# Side-chain replacements in a nanobody against a Paenibacillus DUF4829 protein

The site on this DUF4829 domain-containing protein from Paenibacillus mixes greasy and charged side chains across helices, strands and loops. A binder has to cover the nonpolar surface without cutting polar groups off from water and leaving them unpaired. All structures and binding outcomes here are computed from models of the interface, and none is measured.

Target sequence: MLKSITLTALLTSFILLTACGDTNSPTEEPTNKTNTTQNSASDTSKNPNSETESSTKFNSGNDINFKEAESSLTEDESPLLDVLKLNLEGLVEHDHDQYRLGFVTEKLADAMEGYYSAEFQYHFSTIESIKKSESINNQIHVTVLGERLDSNSETIENVKMMYAIRMNNEGEWSIYTID

Starting nanobody (VHH): EVQLVESGGGVVQPGGSLRLSCAASGFDLGDYATHWVRQAPGKGPEWVSSILSAGGIQLYADSVKGRFTISRDNSKNTLYLQMNSLRPEDTALYYCARTDFLVFLGDGWFFPFDYSSQGTLVTVSS

Modelled complex:
């Protein structure tokens, strides 16, 4: 007995739920007072080891070519890139209010809070694809590639984030999911 | 071929704990959103929990929040559901499923599952 069963049609209309995810960040900030980096600026003890973790030199930023992405969209659709760009830059610049601004509701922004942390650094490199949703009319999926450094664990992960963006009832392009 | 095979169900008393596992083959768990769904006798399917492909985001139904924890181990390609403080109303067939994406609809989530497992029965009886 050997088959996976594809139940997409049977489950799509029955699995509407309810819970918005709740991925709270901790509320307390550590006060780690490491003063005294008297910066002799002597610099250059650069070459620590060959297993140098990239955490010491992670280059955060947003290198996505939004001009090129614009050519994949109609004139009416191209403003969605501004919503995407503001969200990504909120993550890169640690601007929490900016990160939350483009979500369609506060409830969704709360559910997507786990992408944001003062301990994360992001580097976004490219848009992998821009596709129309087959399931939701007028929704566009934009998949973004990059890397994330988690300063607590000092690990770097590849990230692949799919933004679902469509117009809300007020005629504004809004984020409906980051997956 | 894509396959999801769950295990870990059984009978437990109220207040007990169980851990379900879902072993995936034919795809990498880290590339998909994956989910636990349950179906109580005589009822329709109910979404329980999800872990998104990007990692770091776990979503829970209100009925299980604080009691259940979803996780995955990408090196073993296995999805887990740790269920604590079990109640009789948690009795159901539990199965795992994946989607290419999920979408917020404004008041709920839409899960276009493309593959799911057969299910493992969890019975919580006093």
């Amino acid at each position: 007995m050997l088959k996976s069963i594809t139940l997409t049609a049977l489950l799509t209309s029955f699995i509407l739920l309810t819970a918005c995810g709740d991925t709270n960040s901790p509320t307390e900030e550590p006060t780690n007072k490491t003063n005294t980096t008297q910066n002799s600026a002597s610099d250059t003890s650069k070459n620590p080891n060959s297993e140098t973790e990239s955490s010491t030199k992670f280059n955060s930023g947003n290198d996505i070519n939004f001009k090129e992405a614009e050519s994949s969209l109609t004139e009416d659709e191209s403003p969605l890139l501004d919503v995407l760009k503001l969200n990504l830059e909120g993550l890169v610049e640690h601007d929490h209010d900016q990160y939350r601004l483009g979500f369609v509701t506060e409830k969704l922004a709360d559910a997507m809070e786990g992408y944001y942390s003062a301990e994360f650094q992001y580097h976004f490199s490219t848009i992998e694809s821009i596709k129309k949703s087959e399931s939701i009319n007028n929704q566009i999926h934009v998949t973004v590639l990059g890397e994330r450094l988690d300063s607590n664990s000092e690990t770097i992960e590849n990230v692949k984030m799919m933004y679902a963006i469509r117009m809300n009832n007020e005629g504004e392009w809004s984020i409906y999911t980051i997956d | 071929e894509v396959q999801l095979v769950e295990s870990g169900g059984g009978v437990v008393q109220p207040g007990g704990s169980l851990r379900l596992s879902c072993a995936a083959s034919g795809f990498d768990l880290g590339d998909y959103a994956t989910h636990w769904v349950r179906q109580a006798p005589g009822k329709g399917p109910e979404w329980v929990s999800s872990i998104l492909s990007a990692g770091g985001i776990q979503l829970y139904a209100d009925s299980v929040k604080g009691r259940f924890t979803i996780s995955r181990d990408n090196s073993k390609n296995t999805l887990y559901l740790q269920m604590n403080s079990l109640r009789p109303e948690d009795t159901a067939l539990y199965y795992c499923a994946r989607t290419d994406f999920l979408v917020f609809l404004g008041d709920g989530w839409f899960f276009p599952f493309d593959y799911s497992s057969q299910g493992t029965l969890v019975t919580v009886s006093s």

Numbering is sequential along each chain, with no antibody scheme. Each mutant is compared with the parent, meaning the best design so far.

## G108P

It would seem that G108P leaves predicted affinity lower. Binder G108 only grazes target L17, and the mutant has no reliable pose. Proline may restrict a backbone shape that the loop needs.

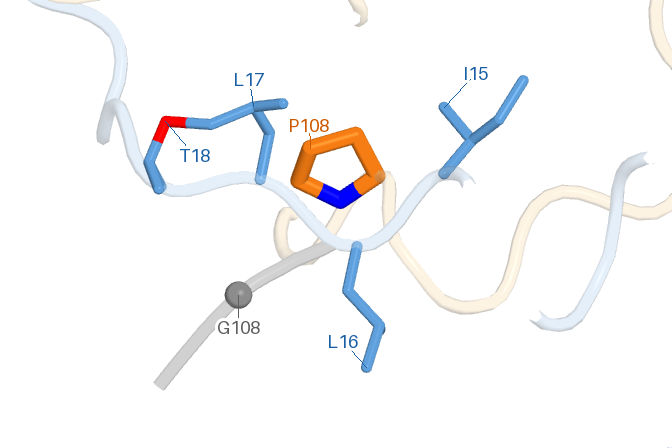
G108P laid onto the parent's pose near target I15, L16, L17 and T18, with the old residue gray, the new one orange and the target blue. Only one of the repeated predictions is pictured each time, with dashes for its possible hydrogen bonds; the text counts only contacts that most of the models share.

## Y115L

If Y115L is applied to the binder, binding is expected to stay about flat. Binder Y115 barely reaches target I5, and leucine finds no steady partner. The pose shifts, bringing binder L59 against target A111 and binder F104 against target T105, but the replacement is not kept.

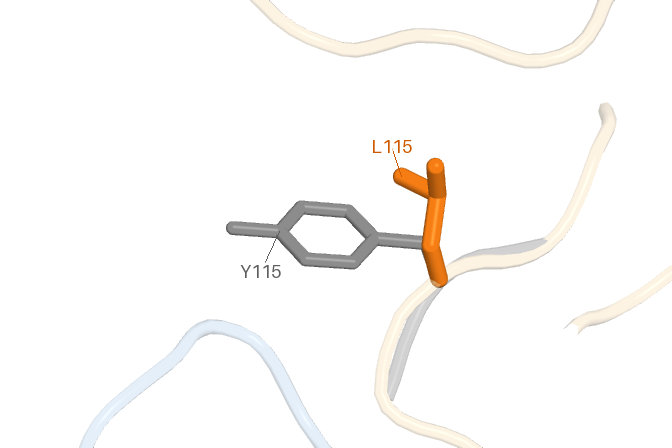
Binder Y115L, with the parent laid onto the new pose and no target residue close enough to draw.

## Y115F

Following Y115F in the binder, modelled binding is essentially unaltered. The pose shifts, and phenylalanine makes no lasting target contact. Neither the hydroxyl nor, judging by leucine, the ring seems important here. The parent keeps its tyrosine.

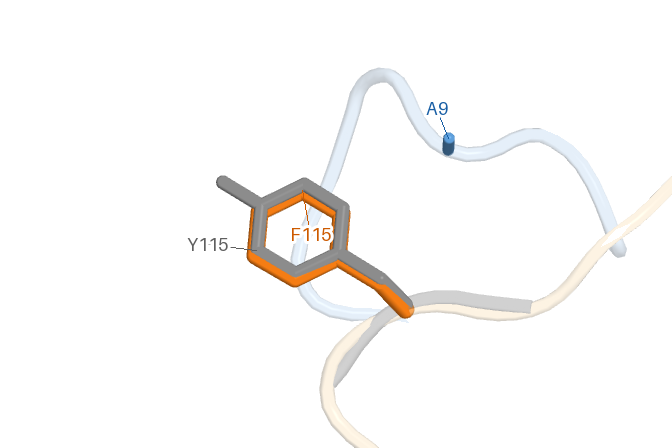
Binder Y115F near target A9, with the parent laid onto the new pose.

## D107A

When D107A is applied, predicted binding weakens. Binder D107 only brushes target L17, and the mutant cannot be placed with confidence, so the contacts do not explain the loss.

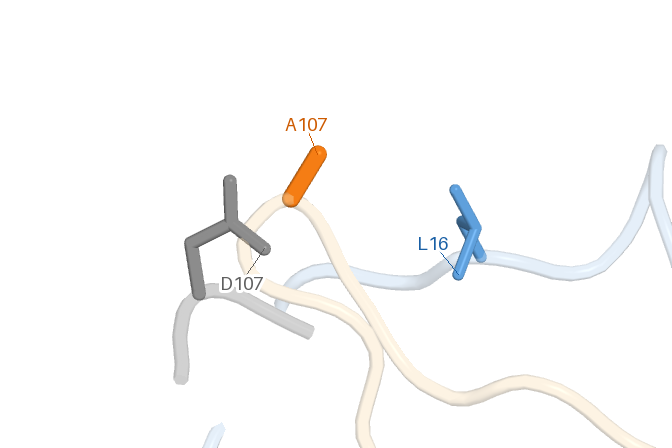
D107A laid onto the parent's pose, beside target L16.

## F104V

F104V makes computed binding weaker. Binder F104 rests against target K107 and L108, while its backbone hydrogen-bonds to target T177. The mutant has no dependable pose, but a short, branched valine plausibly covers less of this surface than the ring does.

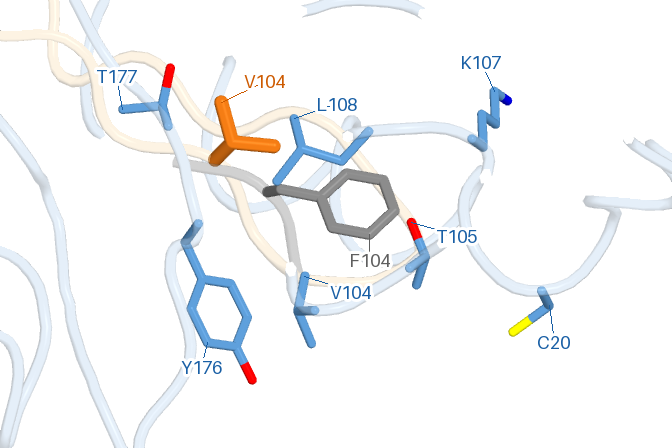
F104V among target V104, T105, K107, L108 and T177.

## F104D

With F104D in place, predicted binding falls. The ring that meets target K107 and L108 is gone, and no convincing pose emerges. Aspartate is costly to strip of water and probably a poor substitute beside leucine.

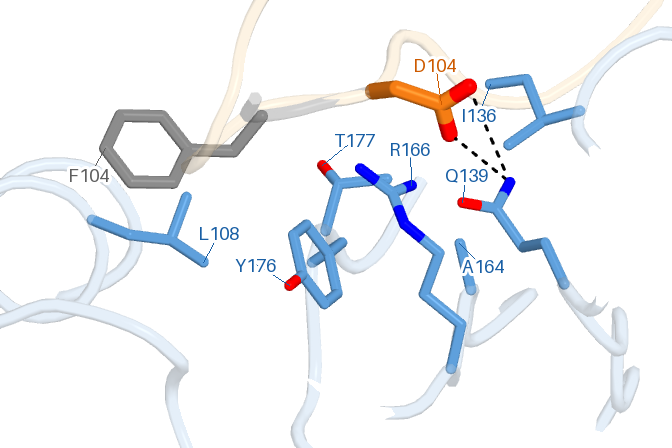
F104D with target L108, R166, Y176 and T177.

## L52T

L52T appears to leave modelled affinity lower. Binder L52 lies against target D179, while the threonine's placement is uncertain. Even beside an acidic residue, leucine's reach and shape may be worth more than a hydroxyl.

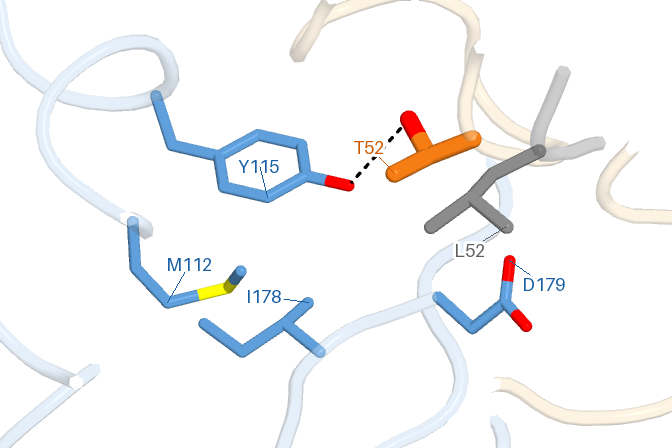
L52T with target M112, Y115, I178 and D179.

## F104R/Y115K

If F104R/Y115K is applied to the binder, binding is predicted to drop sharply. Positive charges replace both the ring on target K107 and L108 and the tyrosine near target I5, and no trustworthy pose results. The single replacements make binder position 104 the likelier cause, perhaps through repulsion from target K107, but neither charge is tested alone.

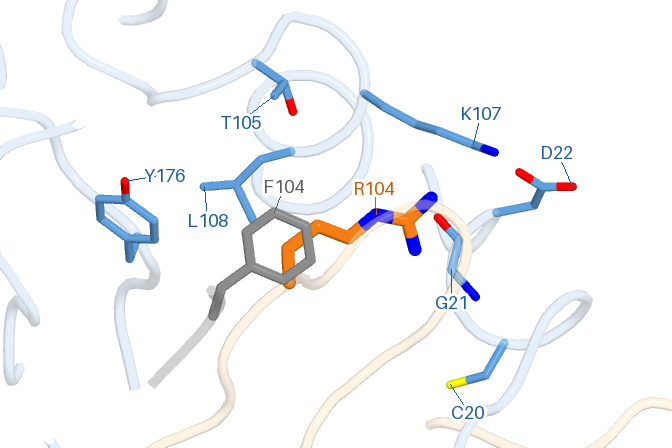
F104R, from the double mutant, with target D22, T105, K107 and L108.

## D107T

Following D107T, computed binding is reduced. The mutant's pose is unresolved, and the aspartate's faint contact with target L17 offers little explanation. Since alanine also loses ground, binder D107 may help to shape its own loop.

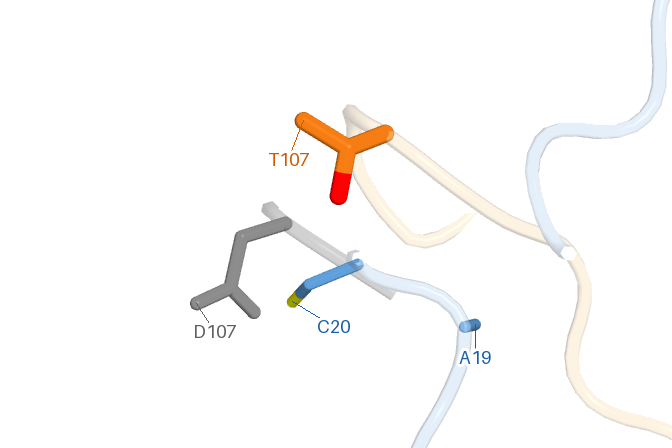
D107T near target A19 and C20.

## I57S/D114N

When I57S/D114N is applied, binding is expected to weaken greatly. Binder I57 sits on the helical target residues M112, G114 and Y115, whereas binder D114 hardly meets target I5. Lost nonpolar packing at position 57 is a reasonable guess, though the mutant has no firm pose and the two effects cannot be separated.

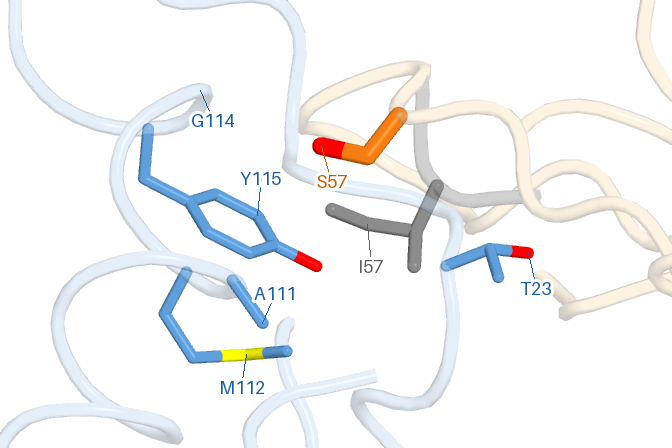
I57S, from the double mutant, with target A111, M112, G114 and Y115.

## S53Y/Y115F

S53Y/Y115F makes predicted binding much weaker. Binder S53 hydrogen-bonds to target D179 through both backbone and side chain, and the mutant cannot be placed reliably. Binder Y115F is about neutral alone, which points to S53Y. Its bulky ring probably does not fit where serine meets the aspartate.

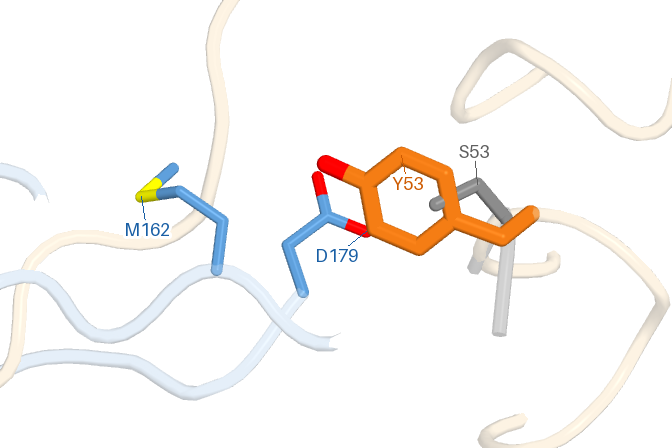
S53Y laid onto the parent's pose, beside target M162 and D179.

## G55F

With G55F in place, modelled binding rises greatly over the parent, which is still the starting design. Binder G55 only skims target Y115 and R148. Phenylalanine packs against both and also reaches target E157, V159 and M161. The ring likely fills vacant space between helix and strands, lined by nonpolar groups and the carbon stems of charged side chains.

The pose shifts as well. Binder F101 gains target S135 and I136, and binder F110 also meets I136. Binder W47 leaves target L17, and binder F104 loses its backbone hydrogen bond to target T177. This mutant becomes the parent.

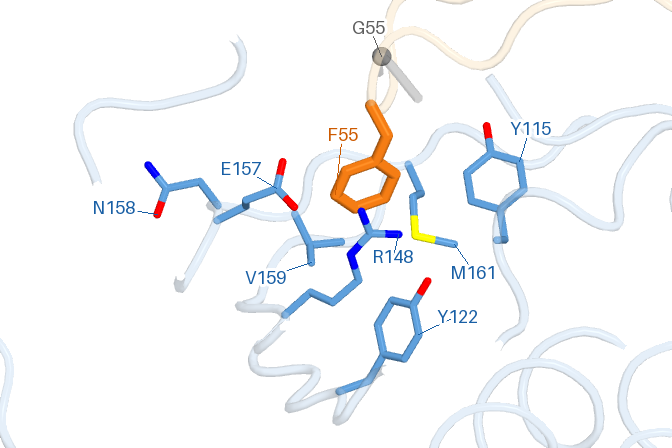
G55F among target Y115, R148, E157, V159 and M161, with the old binder laid onto the new pose.

## G108N

It would seem that G108N leaves predicted affinity about where it is in the G55F parent. The pose shifts, trading a glancing contact with target L16 for equally light ones with L17 and T18. Although the parent differs, this suggests that the earlier loss reflects proline's rigidity more than a need for glycine. G108N is not kept.

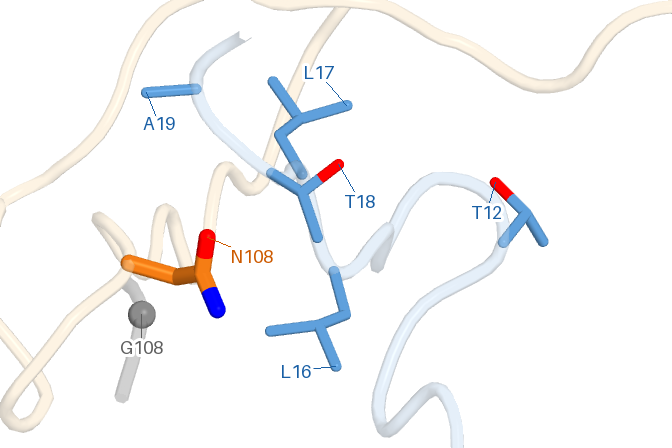
G108N near target L16, L17 and T18.

## I57L/F101G

If I57L/F101G is applied, binding is expected to go up. Binder L57 keeps isoleucine's contacts with target G114 and Y115. Glycine at binder position 101 gives up packing on target S135, I136, H141 and M162 and barely reaches D179. In the shifted pose, binder S53 regains a hydrogen bond to target D179 seen in the starting design.

Removing the ring may let the binder settle more favorably, but neither replacement can be credited alone. Both join G55F in the new parent.

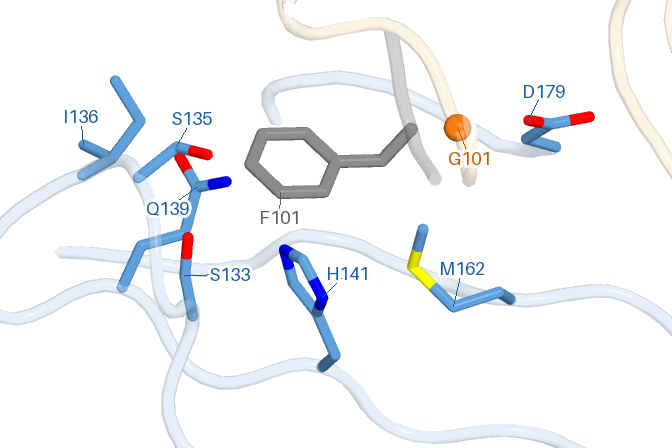
F101G, from the double mutant, with target S135, I136, H141, M162 and D179.

## S53N

Following S53N, computed binding is little changed. Asparagine keeps the backbone hydrogen bond to target D179 but exchanges the side-chain bond for packing. A new backbone hydrogen bond from binder L102 to the same aspartate may compensate. The parent retains serine.

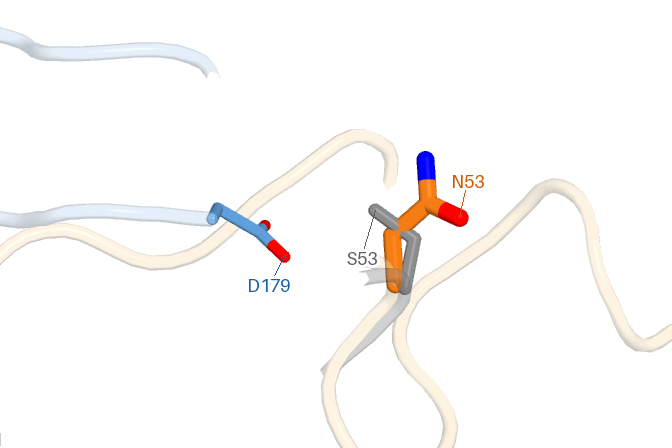
S53N beside target D179.

## F55V/F104Y

When F55V/F104Y is applied, predicted binding weakens sharply. Binder V55 still touches target Y115, R148 and V159, but loses the parent's contacts with Y122, E157 and M161. Binder Y104 keeps target L108 and swaps target T105 for V104. An underfilled site at position 55 would fit the G55F result, although the added hydroxyl at 104 may also contribute. Neither replacement is kept.

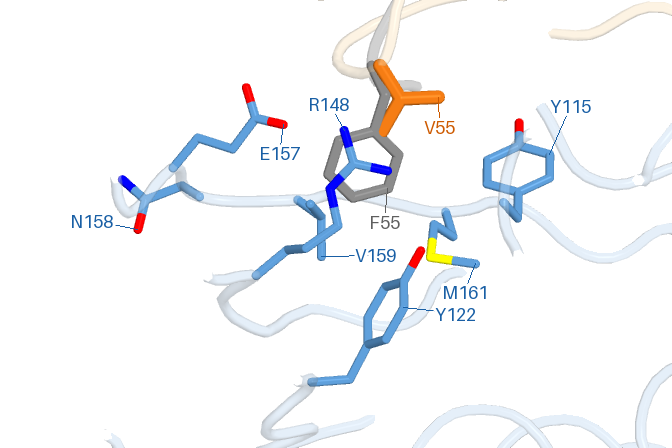
F55V, from the double mutant, among target Y115, Y122, R148, E157, V159 and M161.

## G55F/I57L/F101G: the final design

The best design overall carries G55F/I57L/F101G and is predicted to bind far better than the start.

Final sequence: EVQLVESGGGVVQPGGSLRLSCAASGFDLGDYATHWVRQAPGKGPEWVSSILSAFGLQLYADSVKGRFTISRDNSKNTLYLQMNSLRPEDTALYYCARTDGLVFLGDGWFFPFDYSSQGTLVTVSS

Its interface is modelled with moderate confidence. Away from the replacements, binder W47 meets target T18, and binder K65 forms a salt bridge with target D22, which also lies near the like charge of binder D62.

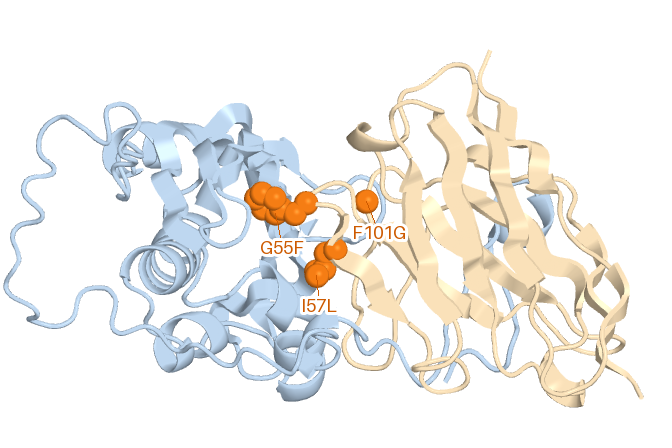
The final complex, with the target pale blue, the binder pale orange and the side chains that differ from the start as orange spheres.

## What this target wants from a binder

The predictions most clearly favor a large nonpolar ring at binder position 55, where phenylalanine reaches from target Y115 to the strand residues around V159. They also favor leucine at binder 52, an aliphatic side chain at 57 against target G114 and Y115, and phenylalanine at binder 104 against target L108. Binder 53 suits a small polar residue, serine or asparagine, facing target D179. Binder W109 on target L108, A111 and M112, and binder V103 and F110 on target I136, add packing that no replacement tests.

Binder 101 can do without its ring, at least alongside L57, and binder 115 tolerates leucine or phenylalanine. The predictions argue against small or charged residues at binder 104, threonine at 52, proline at 108, and alanine or threonine in place of D107. On the less direct evidence of double mutants, they also discourage a bulky ring at 53 and smaller side chains at 55 or 57.